Client: The surface my minibinder covers is an exposed strand and a neighboring, largely nonpolar helical patch, bordered by loops that carry arginines. It belongs to an AMP-dependent synthetase/ligase domain-containing protein.

The target is: MAALGSAATQGRLHRGDVYMPITPMFHVHAWGLPYVATLLGIKQVYPGRYLPANLLALIAREKVTFSHCVPTILHMLLEHPAAADTDLAHWKVIIGGAALPRALAQRALARGIDISMPRP

The 74-residue starting binder is: GIPIPEDFVERTGPYQFRITPPALEALLDKNGILPVDIDPDASLAAKRRAARILMQVVPAVEERNRREEAAEAQ

Computed backbone of the complex, before any changes:
């Protein structure tokens, strides 16, 4: 459990982070993320529906710093008008589920998002 | 301080727990969001207990959210 959680975060989830998953929850559970994050003493936010306005509001309100996210949702977040008024520069994102298009990666980097892909 | 009280779960074995539907609804906010605040300075034993409970809660939240999405699609 703990070893899978460490691999899923690429060693980038630390004490002081705030974790919010934006990926199918069965992956988060299989990785043991709730267990690892709780042992680290990390604040966690399990969102309801993955609606862009709600997710952006949560990132700002809860000061979210770390997420697993899928490319489709990341695209919708960055295209949403509220993104312009949301501080995303401290948000670490691991993209899963599908390949990350270069244009989307460039837009995320331009917003200061620390974005990465899982290793093959 | 652990934010998920132990009495919100039913013990189903020595290391097994199950959250009841009424307890699940009491943990969620009005939008179905589950914020979890863990005291980073809590004892290891307290954190381990909270972690075990949360590992049971997270799948229950996922199932609830899927049911609500299906109901809204109708």

Consultant: The binder pairs one of its strands with that target strand and lays its helix across the patch. All the structures and binding effects here are computed predictions, not measurements. Each mutant makes a change in the best binder so far, the incumbent, and is compared with it.

Client: Could P35->T give the binder a tighter hold on the target?

Consultant: Yes, a much tighter predicted hold, and this mutant becomes the incumbent. In the pairing strand, proline grazes target Q44 and V45, while threonine grazes target K43, Q44 and E62. Such light contacts hardly explain the gain. Threonine probably suits the strand better, since proline restricts the backbone and lacks an amide hydrogen.

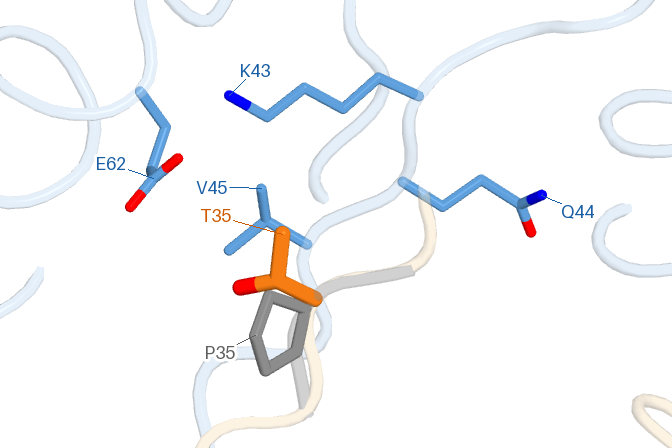
P35->T near target K43, Q44, V45 and E62, with the old side chain gray, the new one orange and target residues blue. Each close-up shows one of several predicted models, with close polar atoms joined by dashes; the discussion ignores those that don't recur across predictions.

Client: If L54->I were made, would binding suffer?

Consultant: No, it is predicted to hold steady, so the incumbent keeps leucine. This helix position trades contact with target P34 for target T38, apparently an even exchange between similar nonpolar side chains.

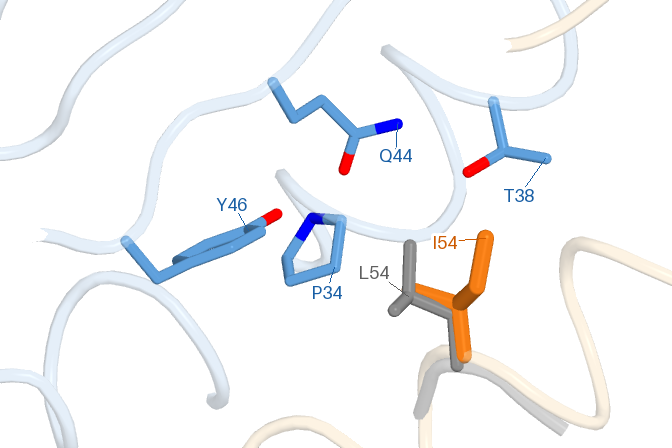
L54->I with target P34, T38, Q44 and Y46.

Client: Does R11->Q confer improved recognition of the target?

Consultant: Yes, predicted recognition improves, and the change is carried forward. It removes a positive charge from the binder's first strand, but neither residue makes lasting contact with the target, so the contacts leave the gain unexplained.

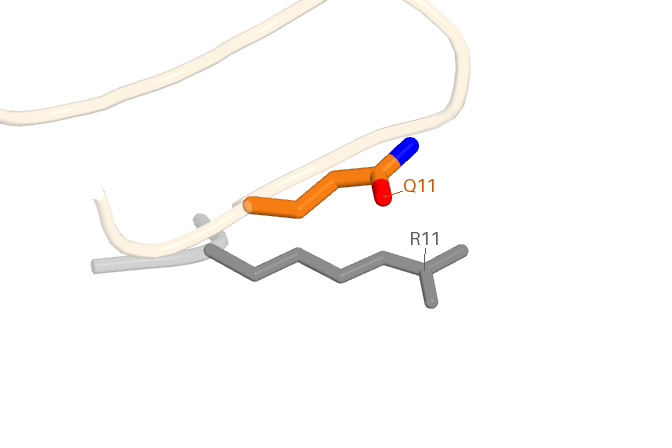
R11->Q, with no target residue close enough to draw.

Client: With M55->Y, does the binder become less sticky toward the target?

Consultant: Yes, far less sticky in the prediction, so methionine stays. From the helix, it nestles among target M1, H29, G32, P34 and Y35, with a backbone hydrogen bond to H29. Tyrosine touches target H29 and bonds to its backbone, but loses the other partners. The rigid ring probably fits poorly where a flexible chain can settle.

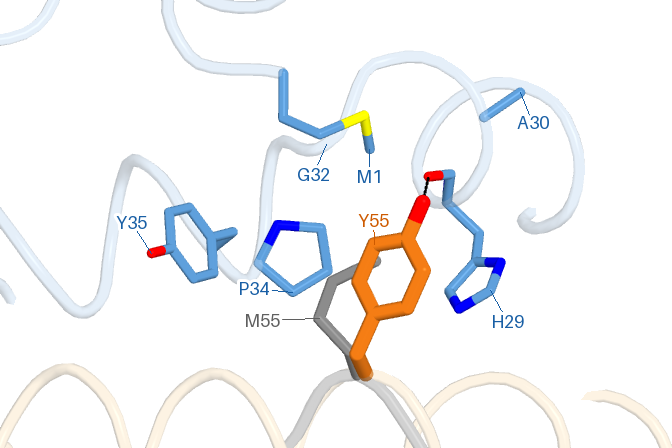
M55->Y among target M1, H29, A30, G32, P34 and Y35.

Client: Could A51->Q tighten the binder's hold?

Consultant: No, the computed hold is far looser, and alanine stays. This helix residue sits against target Y35 and T38. Glutamine keeps both, reaches target L39 and hydrogen-bonds to the Y35 backbone, but binder M55 loses target M1 and H29. The larger side chain may wedge the helix out of place despite its added contacts.

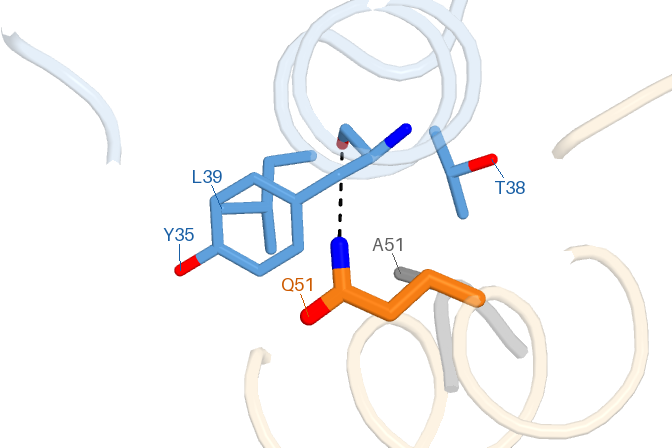
A51->Q beside target Y35, T38 and L39.

Client: Would binding suffer with R52->K?

Consultant: Yes, it is expected to suffer, so arginine is retained. Both side chains are positive and only brush target Y35 from the helix, so the contacts offer no clear reason.

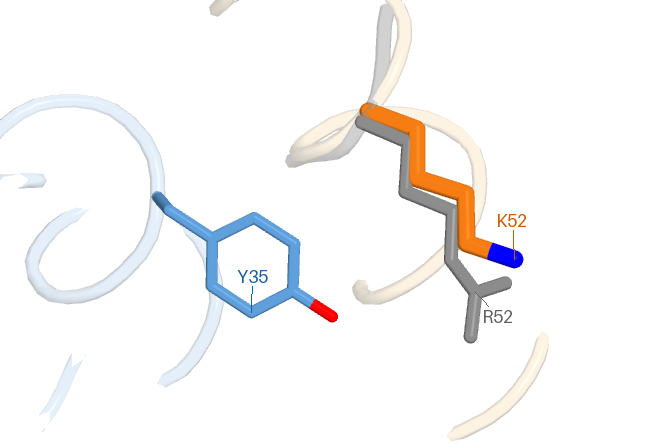
R52->K near target Y35.

Client: Does L34->V improve recognition?

Consultant: No, predicted recognition worsens sharply, and leucine stays. In the pairing strand, it rests against target Y46, and their backbones share a hydrogen bond. The valine mutant cannot be placed reliably on the target, so its contacts are unknown. A shorter side chain that branches nearer the backbone may fit that ring poorly.

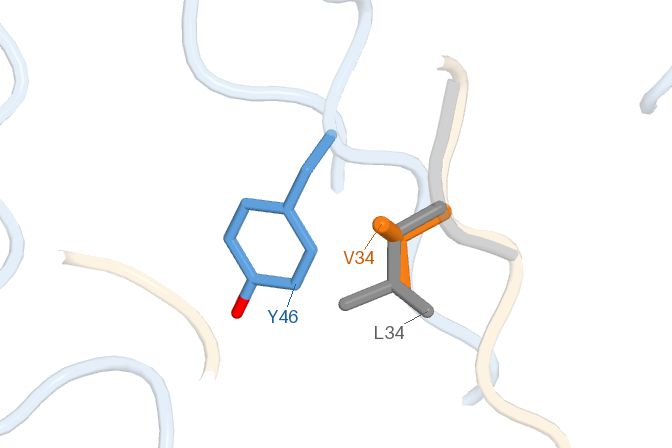
L34->V with target Y46.

Client: Does P21->V leave the binder less sticky?

Consultant: No, it is predicted to be stickier, and this mutant is the new incumbent. Neither residue steadily touches the target from this spot in the second strand. Valine favors strands and might support the fold, though the contacts cannot confirm that.

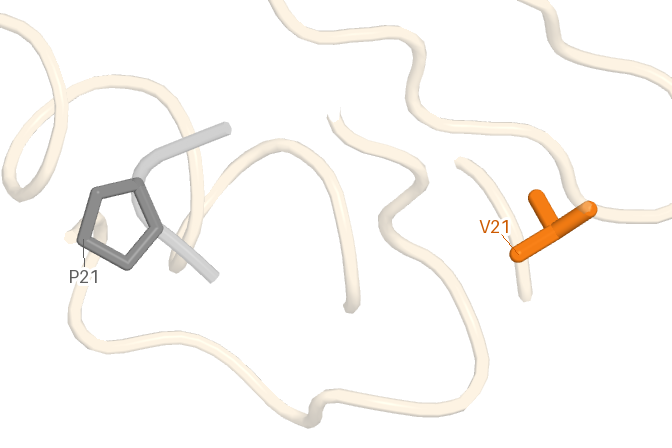
P21->V, with the old binder laid onto the new pose and no target residue near enough to draw.

Client: Could L54->I give this incumbent a tighter hold?

Consultant: No, the modelled hold stays similar, and leucine remains. This time both residues lean on target P34, which suggests again that this helix position accepts either shape.

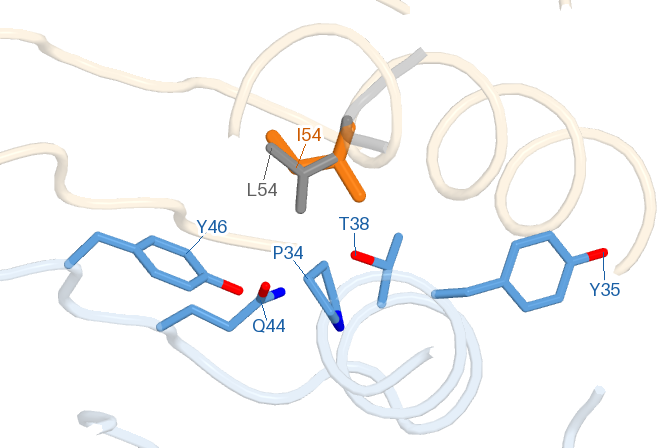
L54->I with target P34, Y35, T38, Q44 and Y46.

Client: If the binder's E62->L were made, would binding suffer?

Consultant: Yes, predicted binding suffers, so glutamate stays. Either residue meets target M25 from the helix. Elsewhere, binder I38 gains target I42, but binder I33, P40 and M55 lose their links to target P47, R15 and G32, respectively. Leucine looks a natural partner for methionine, yet it seems to shift the wider fit.

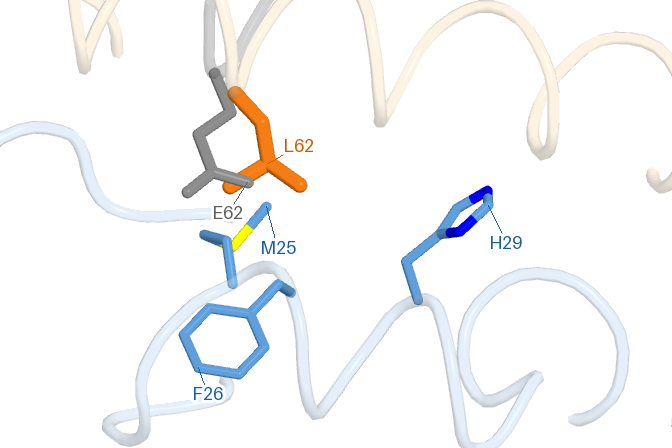
Binder E62->L near target M25, F26 and H29.

Client: Does Q16->E confer better recognition?

Consultant: No, computed recognition is essentially unaffected, and the incumbent stands. This second-strand position has no stable target contact either way. The salt bridge from binder E69 to target R49 disappears, apparently at little cost.

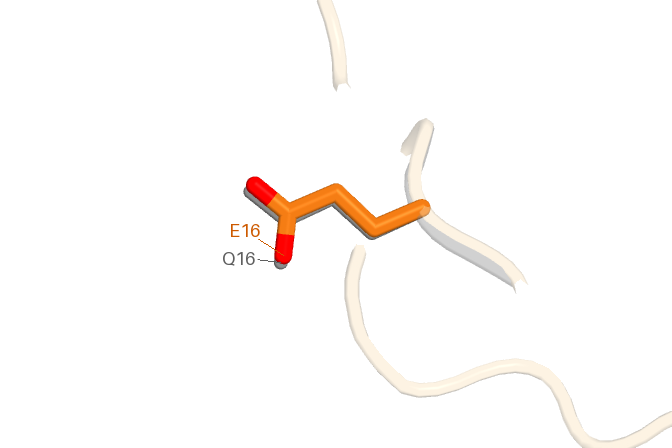
Q16->E, with no target residue within drawing range.

Client: With D37->I, does the binder become less sticky?

Consultant: No, it is about equally sticky in the prediction, so aspartate stays. In the pairing strand, aspartate only skims target K43, whereas isoleucine lies against it. Binder P40 also loses its backbone hydrogen bond to target R15, so gain and loss may cancel.

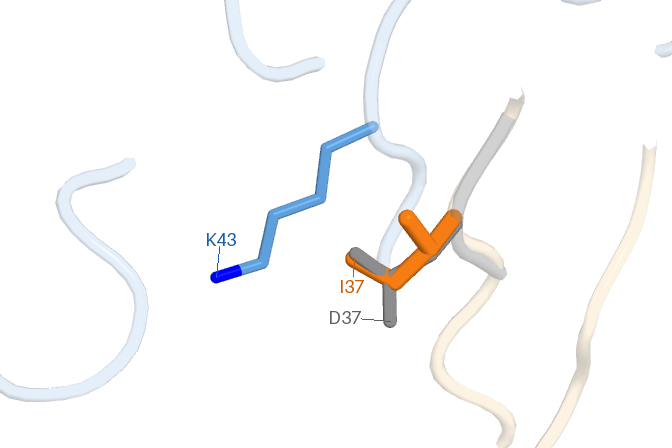
D37->I beside target K43.

Client: Could D37->S make the hold tighter?

Consultant: No, a similar hold is predicted, and the incumbent is unchanged. Serine gives up even the light touch on target K43, suggesting that aspartate's negative charge contributes little beside that lysine.

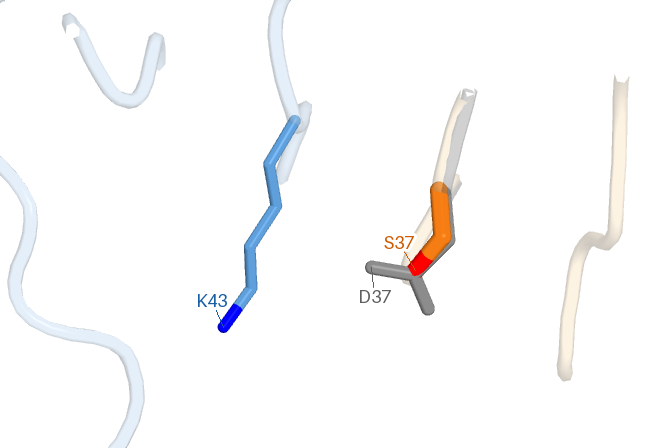
D37->S beside target K43.

Client: Would K47->L make binding suffer?

Consultant: Yes, predicted binding suffers badly, so lysine stays. From the helix, it presses against target L39, despite lying near the like charge of target R15. Leucine only grazes target T38 and L39. Binder A51 picks up target L39, but binder P40 loses its bond to target R15. Lysine's long reach may matter more than any repulsion.

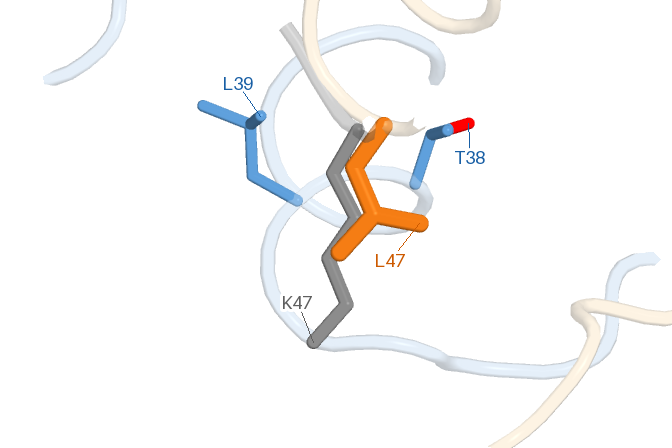
K47->L near target T38 and L39.

Client: Does L34->I bring improved recognition?

Consultant: No, modelled recognition worsens, and leucine is kept. Isoleucine preserves the strand's backbone bond and contact with target Y46, but binder R48 loses target L39 and binder V58 loses target P34. Like valine, it branches next to the backbone, which may alter how the binder seats.

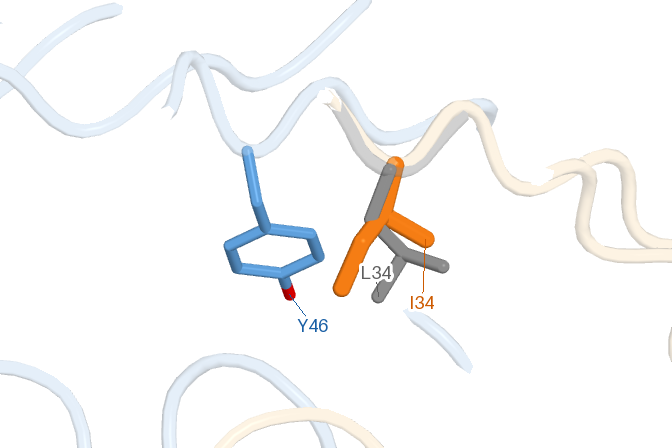
L34->I with target Y46.

Client: Is the K47->N mutant less sticky toward the target?

Consultant: Yes, far less sticky by prediction, so lysine remains. Asparagine still meets target L39 and removes the like charge near target R15, yet binder P40 again loses its bond to that arginine. Both replacements are shorter and neutral, so length, charge or both could matter at this helix position.

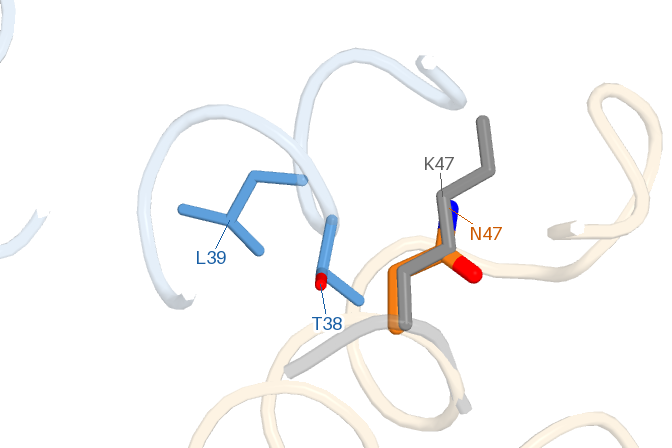
K47->N near target T38 and L39.

Client: Could V36->Q give a tighter hold?

Consultant: No, a far looser hold is expected, and valine stays. In the pairing strand, valine lies against target Q44 and Y46. Glutamine keeps the backbone hydrogen bond with target Q44 but loses both packing contacts, probably because a long polar chain is a poor substitute for compact nonpolar bulk.

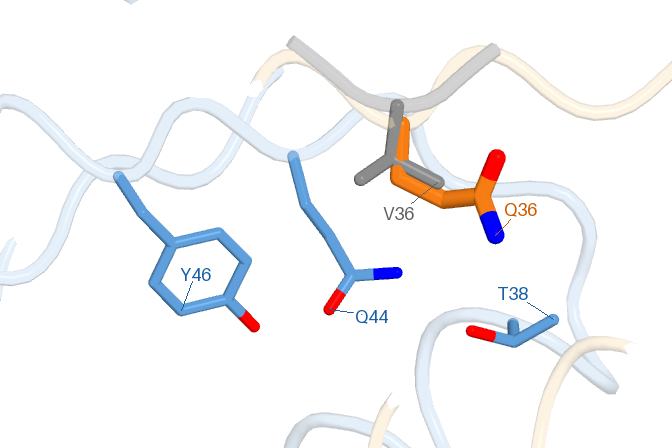
V36->Q among target T38, Q44 and Y46.

Client: If V36->A were made, would binding suffer?

Consultant: Yes, computed binding suffers greatly, so valine is retained. Alanine also keeps the backbone bond while losing the packing against target Q44 and Y46. Binder I38 gains target I42, and binder P40 settles against target R15 and G41 but loses its hydrogen bond. Strand pairing seems insufficient without a side chain that fills this space.

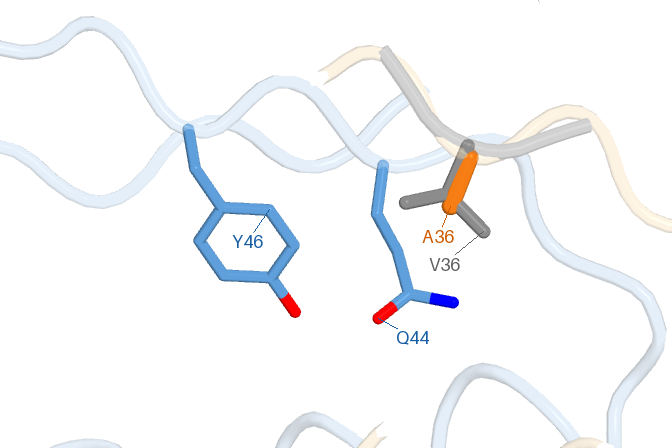
V36->A beside target Q44 and Y46.

Client: Does M55->I improve recognition of the target?

Consultant: No, predicted recognition is about the same, and methionine stays. In the incumbent's helix, it contacts target G32, P34 and Y35. Isoleucine keeps only Y35, and binder V58 loses target P34. Tyrosine's loss of target Y35 hints that a moderately sized nonpolar residue reaching that ring is enough.

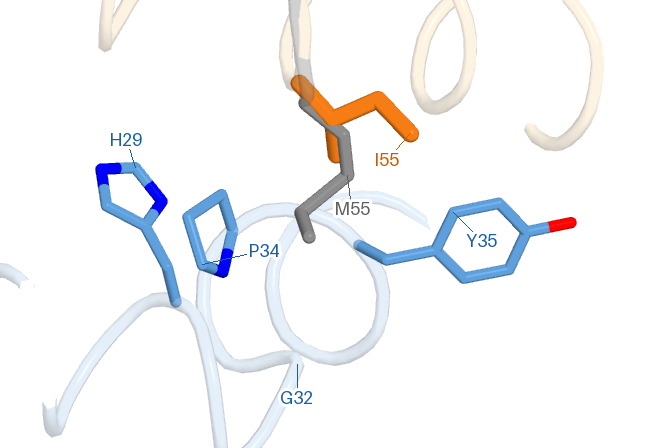
M55->I among target H29, G32, P34 and Y35.

Client: Which design comes out best overall?

Consultant: The one carrying P35->T, R11->Q and P21->V. It is predicted to bind far better than the start, with a confidently modelled interface.

Its sequence is: GIPIPEDFVEQTGPYQFRITVPALEALLDKNGILTVDIDPDASLAAKRRAARILMQVVPAVEERNRREEAAEAQ

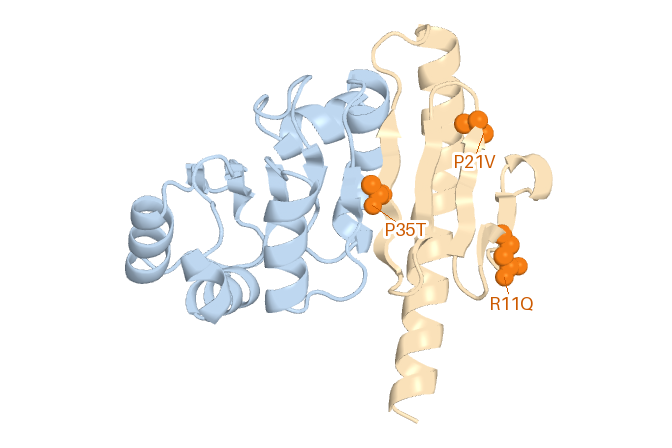
The final complex, with the target pale blue, the binder pale orange and the side chains from P35->T, R11->Q and P21->V as orange spheres.

Client: What does this target want from a binder?

Consultant: The predictions favor a strand that pairs with target Q44 and Y46, with leucine at binder position 34, valine at 36 and threonine rather than proline between them. Binder I33 and I38 add flanking nonpolar contacts, while 37 tolerates varied side chains. Away from the interface, binder Q11 and V21 are preferred.

On the binder's helix, they favor lysine at 47 against target L39, a small alanine at 51, and medium-sized nonpolar residues at 54 and 55 over target P34 and Y35, along with arginine at 52 and glutamate at 62. At the edges, binder D41 forms a salt bridge with target R15, as binder E69 and E72 do with target R49, though no mutant tests those positions directly.

The changes to avoid in the binder are branching next to the backbone at 34, a tiny or long polar residue at 36, shorter neutral residues at 47, extra bulk at 51 and a large ring at 55.